# Designing a minibinder against a DUF6894 protein

The target is a DUF6894 domain-containing protein from Shinella sp. WSJ-2, possibly one domain of it: MPRFYFHIRDGDVHEIDPDGLEFASLEDAVVDARKAAREMLAEKLIANEHIDGQRFEIADETGNVVETVPFKSVLRLN

The starting design is a 71-residue minibinder: DPLRRARIFLYRNSNGDRVAYIRYEVDGEEYSVALYVLASDPNEVRVTRSKNVPLSKEIIEKAIERARRLR

Computed backbone of the complex, before any changes:
């Protein structure tokens, strides 16, 4: 199964996911990244943090970013 | 434990804390813990968790060590 890495980018700051996780497809990895982003946003709200600027950069085993998930994109706001 | 996988996401929060957000599974159940190495007192670690979670000391210590190395 392909392995994907959920790196976190916030402006010029780029935090590497050294471990990654195997998924059956990129689609499954994106679903998991969106779930992780929701969980992390919940923690930010509890900690009274700004919710702005962060995104996952989903990279494959070659280091190519194949998808991006802005954290704010997972929120349901009207 | 090879049956437990922990994913550790590391970042700086807007308060300047170094954060380790840990996601892992035990028997198909997902758990999460956030560890905050406080900017105001770097010797203090604040912990939040989703419920009473059997989180090993080794995983916690590794996550704190990695968070302290964040720039």
């Amino acid at each position: 199964m392909p392995r994907f890495y959920f790196h976190i980018r916030d402006g010029d700051v780029h935090e590497i996911d050294p471990d990654g996780l195997e998924f059956a497809s990129l689609e499954d990895a994106v679903v998991d990244a969106r779930k992780a982003a929701r969980e992390m946003l919940a923690e930010k709200l509890i900690a009274n943090e700004h919710i702005d600027g962060q995104r996952f950069e989903i990279a494959d085993e070659t280091g190519n970013v194949v998808e991006t998930v802005p954290f704010k994109s997972v929120l349901r706001l009207n | 434990d090879p049956l437990r996988r922990a994913r550790i996401f590391l970042y700086r929060n807007s308060n300047g804390d170094r954060v380790a957000y840990i996601r892992y599974e035990v028997d198909g159940e997902e758990y999460s813990v956030a560890l905050y190495v406080l900017a105001s007192d770097p010797n203090e670690v604040r912990v939040t968790r989703s419920k009473n979670v059997p989180l090993s000391k080794e995983i916690i210590e590794k996550a704190i060590e990695r968070a302290r190395r964040l720039r």

At the site, a target helix presents Asp32, Lys35, Ala36, Glu39, Met40, Glu43, Lys44 and Ala47. Nearby strands contribute Phe6, Ile8, Glu15 and Phe56, and loops add residues such as Pro18, Leu21, Glu49 and His50. The surface thus mixes hydrophobic side chains with many acidic ones. The binder meets it mainly with its strands.

Every structure and outcome here is a prediction, and none rests on measurement. Each round mutates the binder, starting from the best design so far and being compared with it.

## Round 1: phenylalanine in place of Tyr21

This mutation is predicted to strengthen binding, and it is kept. On the binder's second strand, Tyr21 lies against target Glu39, Met40 and Glu43 and hydrogen-bonds to Glu39. Phenylalanine gives up that bond but preserves the packing, which suggests that the ring matters more than a hydroxyl that is costly to remove from water.

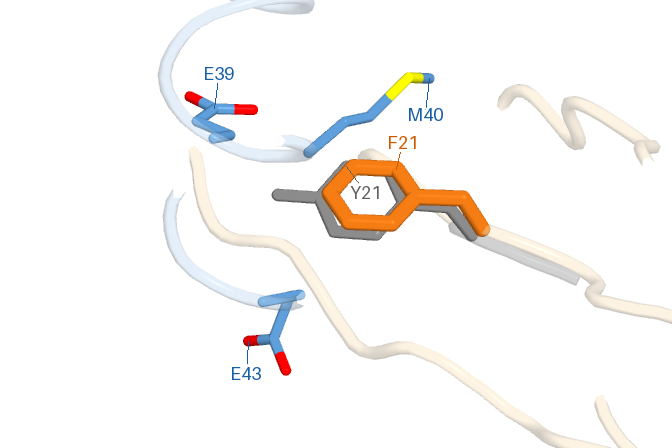
Phenylalanine in place of Tyr21 near Glu39, Met40 and Glu43, with the old side chain gray, the new one orange and target residues blue. These views use one predicted model apiece and draw its polar contacts as dashes; only those that persist from model to model count as bonds in the text.

## Round 2: lysine in place of Leu10, tyrosine in place of Arg49

The pair underperforms in silico and is dropped. On the first strand, lysine only grazes target Ile8 and Glu15, as leucine does. The loop residue Arg49 has a salt bridge to target Glu43, whereas tyrosine finds no lasting contact. Losing that charge pair is a plausible cause, though neither mutation is tested alone.

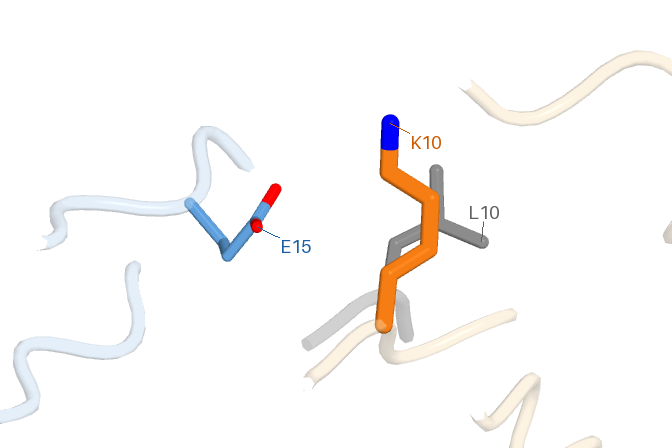
Lysine in place of Leu10, near target Glu15.

## Round 3: threonine in place of Leu10, leucine in place of Phe21

This variant is expected to be a much weaker binder and is discarded. It yields no reliable model of the complex, so its contacts are unknown. Leucine may fail to cover target Glu39, Met40 and Glu43 as the flat ring does, but threonine could also contribute.

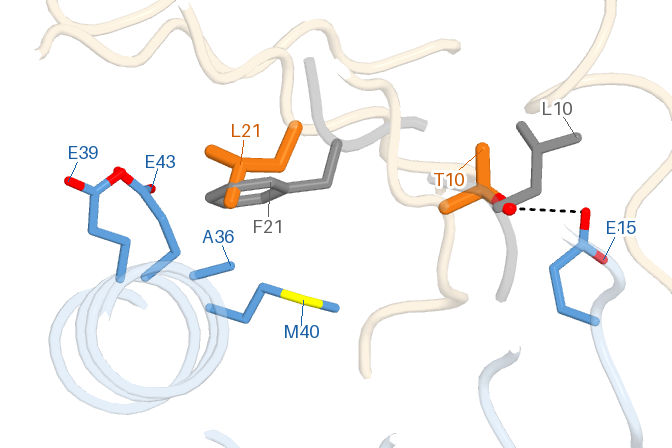
Threonine in place of Leu10 and leucine in place of Phe21, with target Glu15, Glu39, Met40 and Glu43.

## Round 4: methionine in place of Arg12, tyrosine in place of Ala34

Predicted binding weakens sharply, and neither mutation is kept. Again the binder's placement is uncertain. Arg12, on the first strand, has no stable target contact to lose, while Ala34, on the third, sits against target Glu43. A tyrosine there may be too bulky.

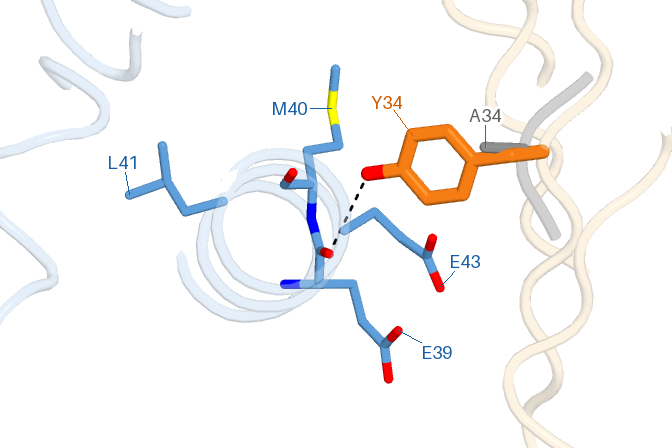
Tyrosine in place of Ala34, with target Glu39, Met40 and Glu43.

## Round 5: histidine in place of Glu30, isoleucine in place of Arg46

Predicted binding is essentially unchanged, so the pair is not adopted. Glu30, on the third strand, forms a salt bridge with target Lys35 but lies near the like charges of Asp32 and Glu39. Histidine simply rests against Lys35, so the lost attraction and lost repulsion may cancel. On the fourth strand, isoleucine gives up only a glancing contact with target Ala47.

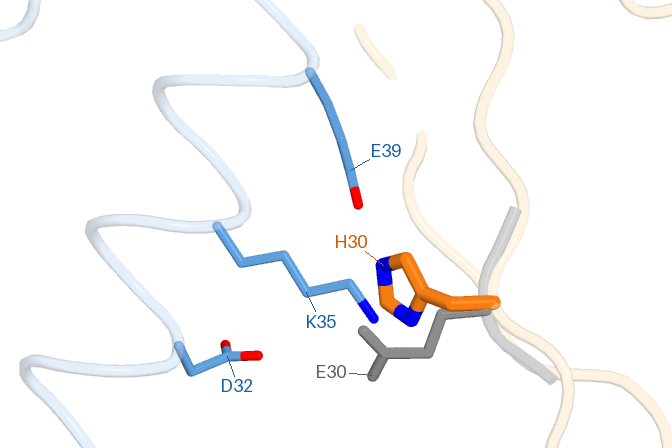
Histidine in place of Glu30, with target Asp32, Lys35 and Glu39.

## Round 6: isoleucine in place of Ala34

The mutant underperforms in silico, so alanine stays. Both side chains contact target Glu43, while elsewhere binder Ser14 switches from target His50 to Glu49. The contacts offer no clear explanation, but together with round 4, the result hints that position 34 has little spare room.

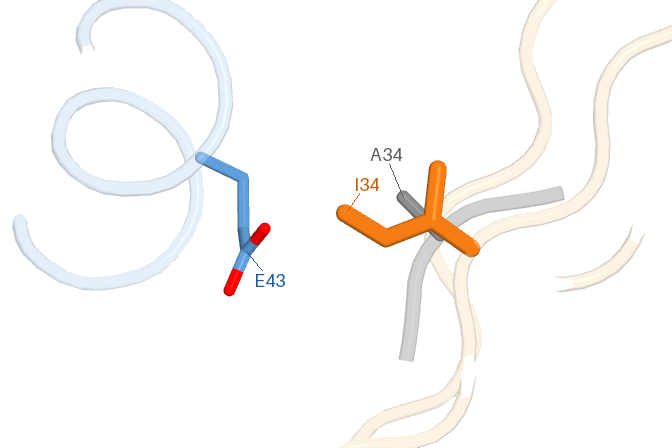
Isoleucine in place of Ala34, beside target Glu43.

## Round 7: lysine in place of Arg46

The variant performs about equally in silico and is set aside. Arginine only brushes target Ala47, and lysine makes no persistent contact. This position appears to contribute little.

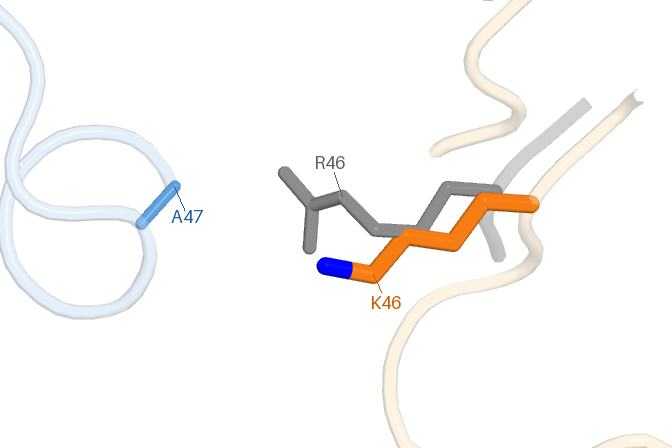
Lysine in place of Arg46, near target Ala47.

## Round 8: glutamate in place of both Arg23 and Leu70

Together these are predicted to weaken binding, and both are dropped. From the second strand, Arg23 forms salt bridges with target Asp32 and Glu39. Glutamate still touches Ala36, but loses those bridges and puts a negative charge near Asp32. This reversal is the likelier cause, since position 70, near the binder's end, loses only a faint contact with target Glu15.

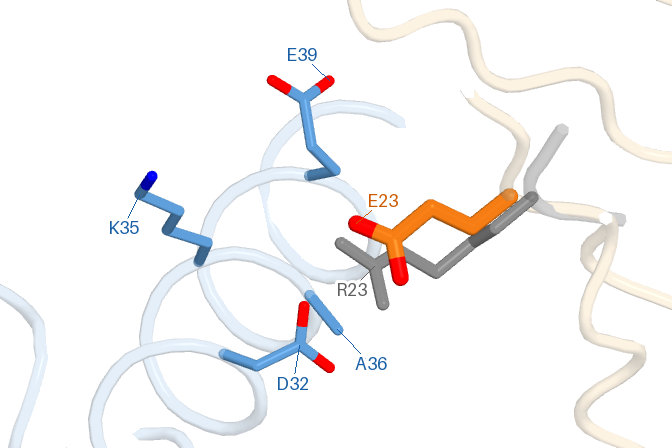
Glutamate in place of Arg23, with target Asp32, Lys35, Ala36 and Glu39.

## Round 9: proline in place of Leu10

Proline outperforms leucine in silico and joins the best design so far. Where leucine skims target Ile8 and Glu15, proline settles against Glu15. Binder Tyr11 also reaches target Lys44, and Ser14 trades His50 for hydrogen bonds to Glu49. Proline often disrupts strands, but here its rigid ring may hold the backbone in a useful shape.

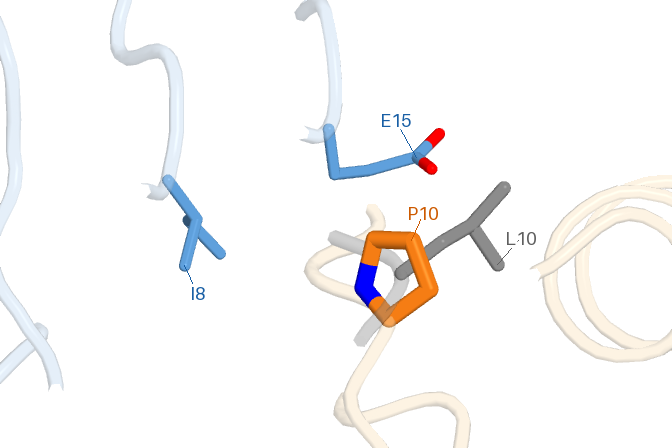
Proline in place of Leu10, with target Ile8 and Glu15.

## Round 10: threonine in place of Tyr11, asparagine in place of Phe21

A far weaker binder is expected, so both aromatic residues stay. Tyr11 lies against target Met40 and Lys44, while threonine makes only marginal contacts. Asparagine keeps Met40 but loses the ring's contacts with Glu39 and Glu43. Small polar side chains probably cover this helix poorly, though their separate effects are unknown.

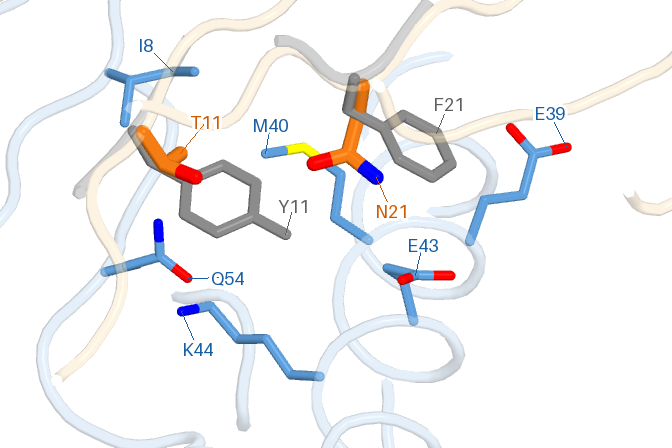
Threonine in place of Tyr11 and asparagine in place of Phe21, with target Glu39, Met40, Glu43 and Lys44.

## Round 11: tyrosine in place of both Arg66 and Leu70

This variant underperforms badly in silico and is rejected. From the binder's helix, Arg66 now forms a salt bridge with target Glu15, hydrogen-bonds to the Ile16 backbone and touches Pro18. Tyr66 retains only Pro18 and adds a hydrogen bond to Asp19, while Tyr70 lies against target Val13 and Glu15. The new contacts apparently cannot replace a positive charge on this acidic stretch.

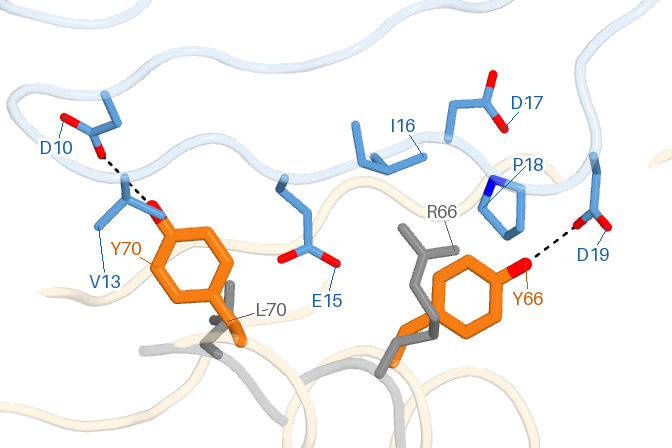
Tyrosine in place of Arg66 and Leu70, with target Val13, Glu15, Ile16, Pro18 and Asp19.

## Round 12: aspartate in place of Ser14

No appreciable change in binding is predicted, and serine remains. This loop residue hydrogen-bonds to target Glu49. Aspartate instead bonds to the backbone and side chain of His50, but brings its charge close to Glu49, which may offset the gain.

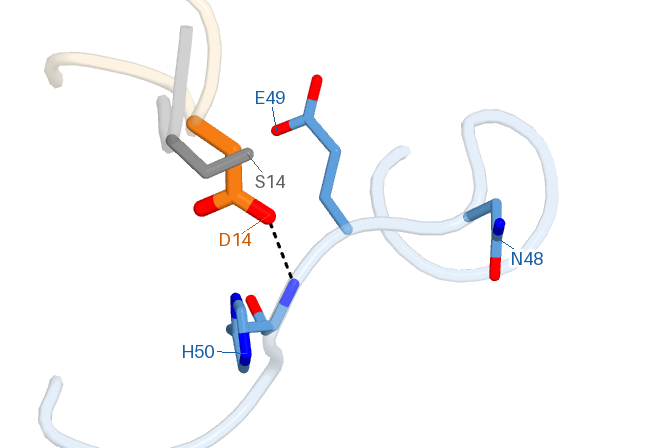
Aspartate in place of Ser14, with target Glu49 and His50.

## Round 13: valine in place of Ala6, serine in place of Thr48

The pair is predicted to strengthen binding and is carried forward. Neither loop position gains a contact: residue 6 stays clear of the target, and residue 48 still only grazes target Glu43. Elsewhere, binder Arg5 meets target Leu21, and Ser14 returns to His50. The benefit may be indirect and cannot be assigned to either mutation.

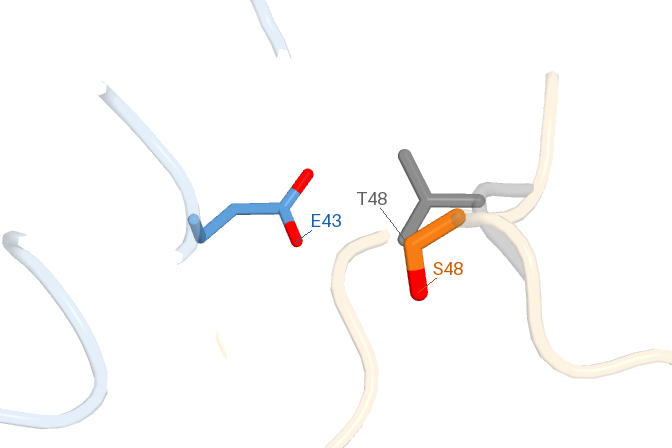
Serine in place of Thr48, near target Glu43.

## Round 14: phenylalanine in place of Leu70

The two designs are about level in silico, so leucine stays. Leucine by now rests against target Glu15, and phenylalanine adds Val13, while binder Asn13 loses its hydrogen bond to target Glu49. A ring seems tolerated here, which points toward the loss of Arg66 as the problem in round 11.

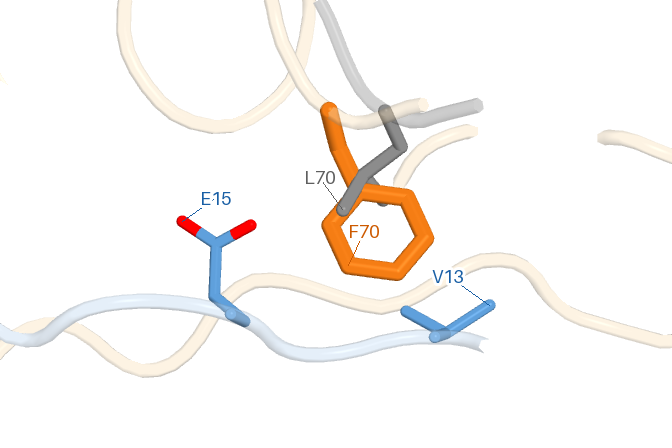
Phenylalanine in place of Leu70, with target Val13 and Glu15.

## Round 15: aspartate in place of Ser14, lysine in place of Asn15

This combination is expected to be a stronger binder and is adopted. Aspartate keeps serine's hydrogen bond to the target's His50 backbone and adds contact with Glu49. Asn15 lightly touches target Ala47 and Glu49, whereas lysine hydrogen-bonds to the Ala47 backbone. Aspartate alone made little difference in an earlier background, so lysine, or the pairing, probably supplies the gain.

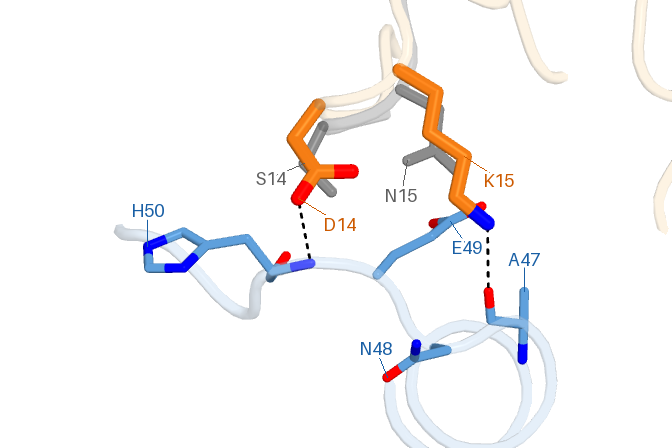
Aspartate in place of Ser14 and lysine in place of Asn15, with target Ala47, Glu49 and His50.

## Round 16: methionine in place of Pro10, glycine in place of Leu70

These mutations are predicted to weaken binding and are dropped. Methionine still contacts target Glu15, but glycine does not, and binder Arg66 loses its salt bridge to that residue. Binder Asn13 and Lys15 also lose their hydrogen bonds. Both replacements add flexibility, which may loosen the interface.

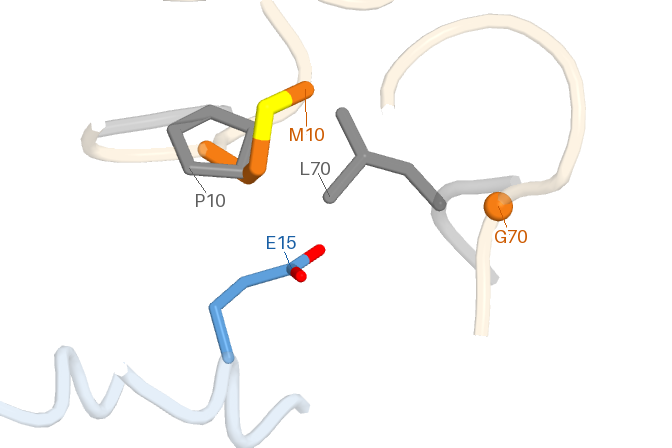
Methionine in place of Pro10 and glycine in place of Leu70, near target Glu15.

## The final design

The best design overall comes from round 15: DPLRRVRIFPYRNDKGDRVAFIRYEVDGEEYSVALYVLASDPNEVRVSRSKNVPLSKEIIEKAIERARRLR

It carries Val6, Pro10, Asp14, Lys15, Phe21 and Ser48. Its interface is modelled with confidence, and it far outperforms the starting design in silico.

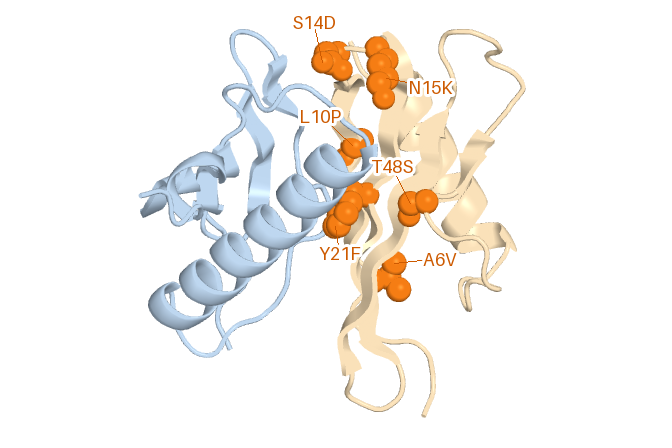
The final complex, with the target pale blue, the binder pale orange and side chains that differ from the start as orange spheres.

## What this target wants from a binder

The predictions favor an aromatic core around target Met40: phenylalanine at binder position 21, with Tyr11 and the never-mutated Phe9, which also reaches target Phe6, Ile8 and Phe56.

Around that core, they favor positive charges facing the target's acids, notably Arg23 at Asp32 and Glu39, and Arg66 at Glu15. Proline suits position 10, and the binder's Asp14 and Lys15 together suit the target's Ala47 to His50 segment. Positions 30 and 46 appear tolerant, and position 70 accepts leucine or phenylalanine.

The changes to avoid, judging largely from paired mutations, are replacing the core rings with smaller side chains, enlarging Ala34, and removing or reversing the charge of Arg23, Arg49 or Arg66.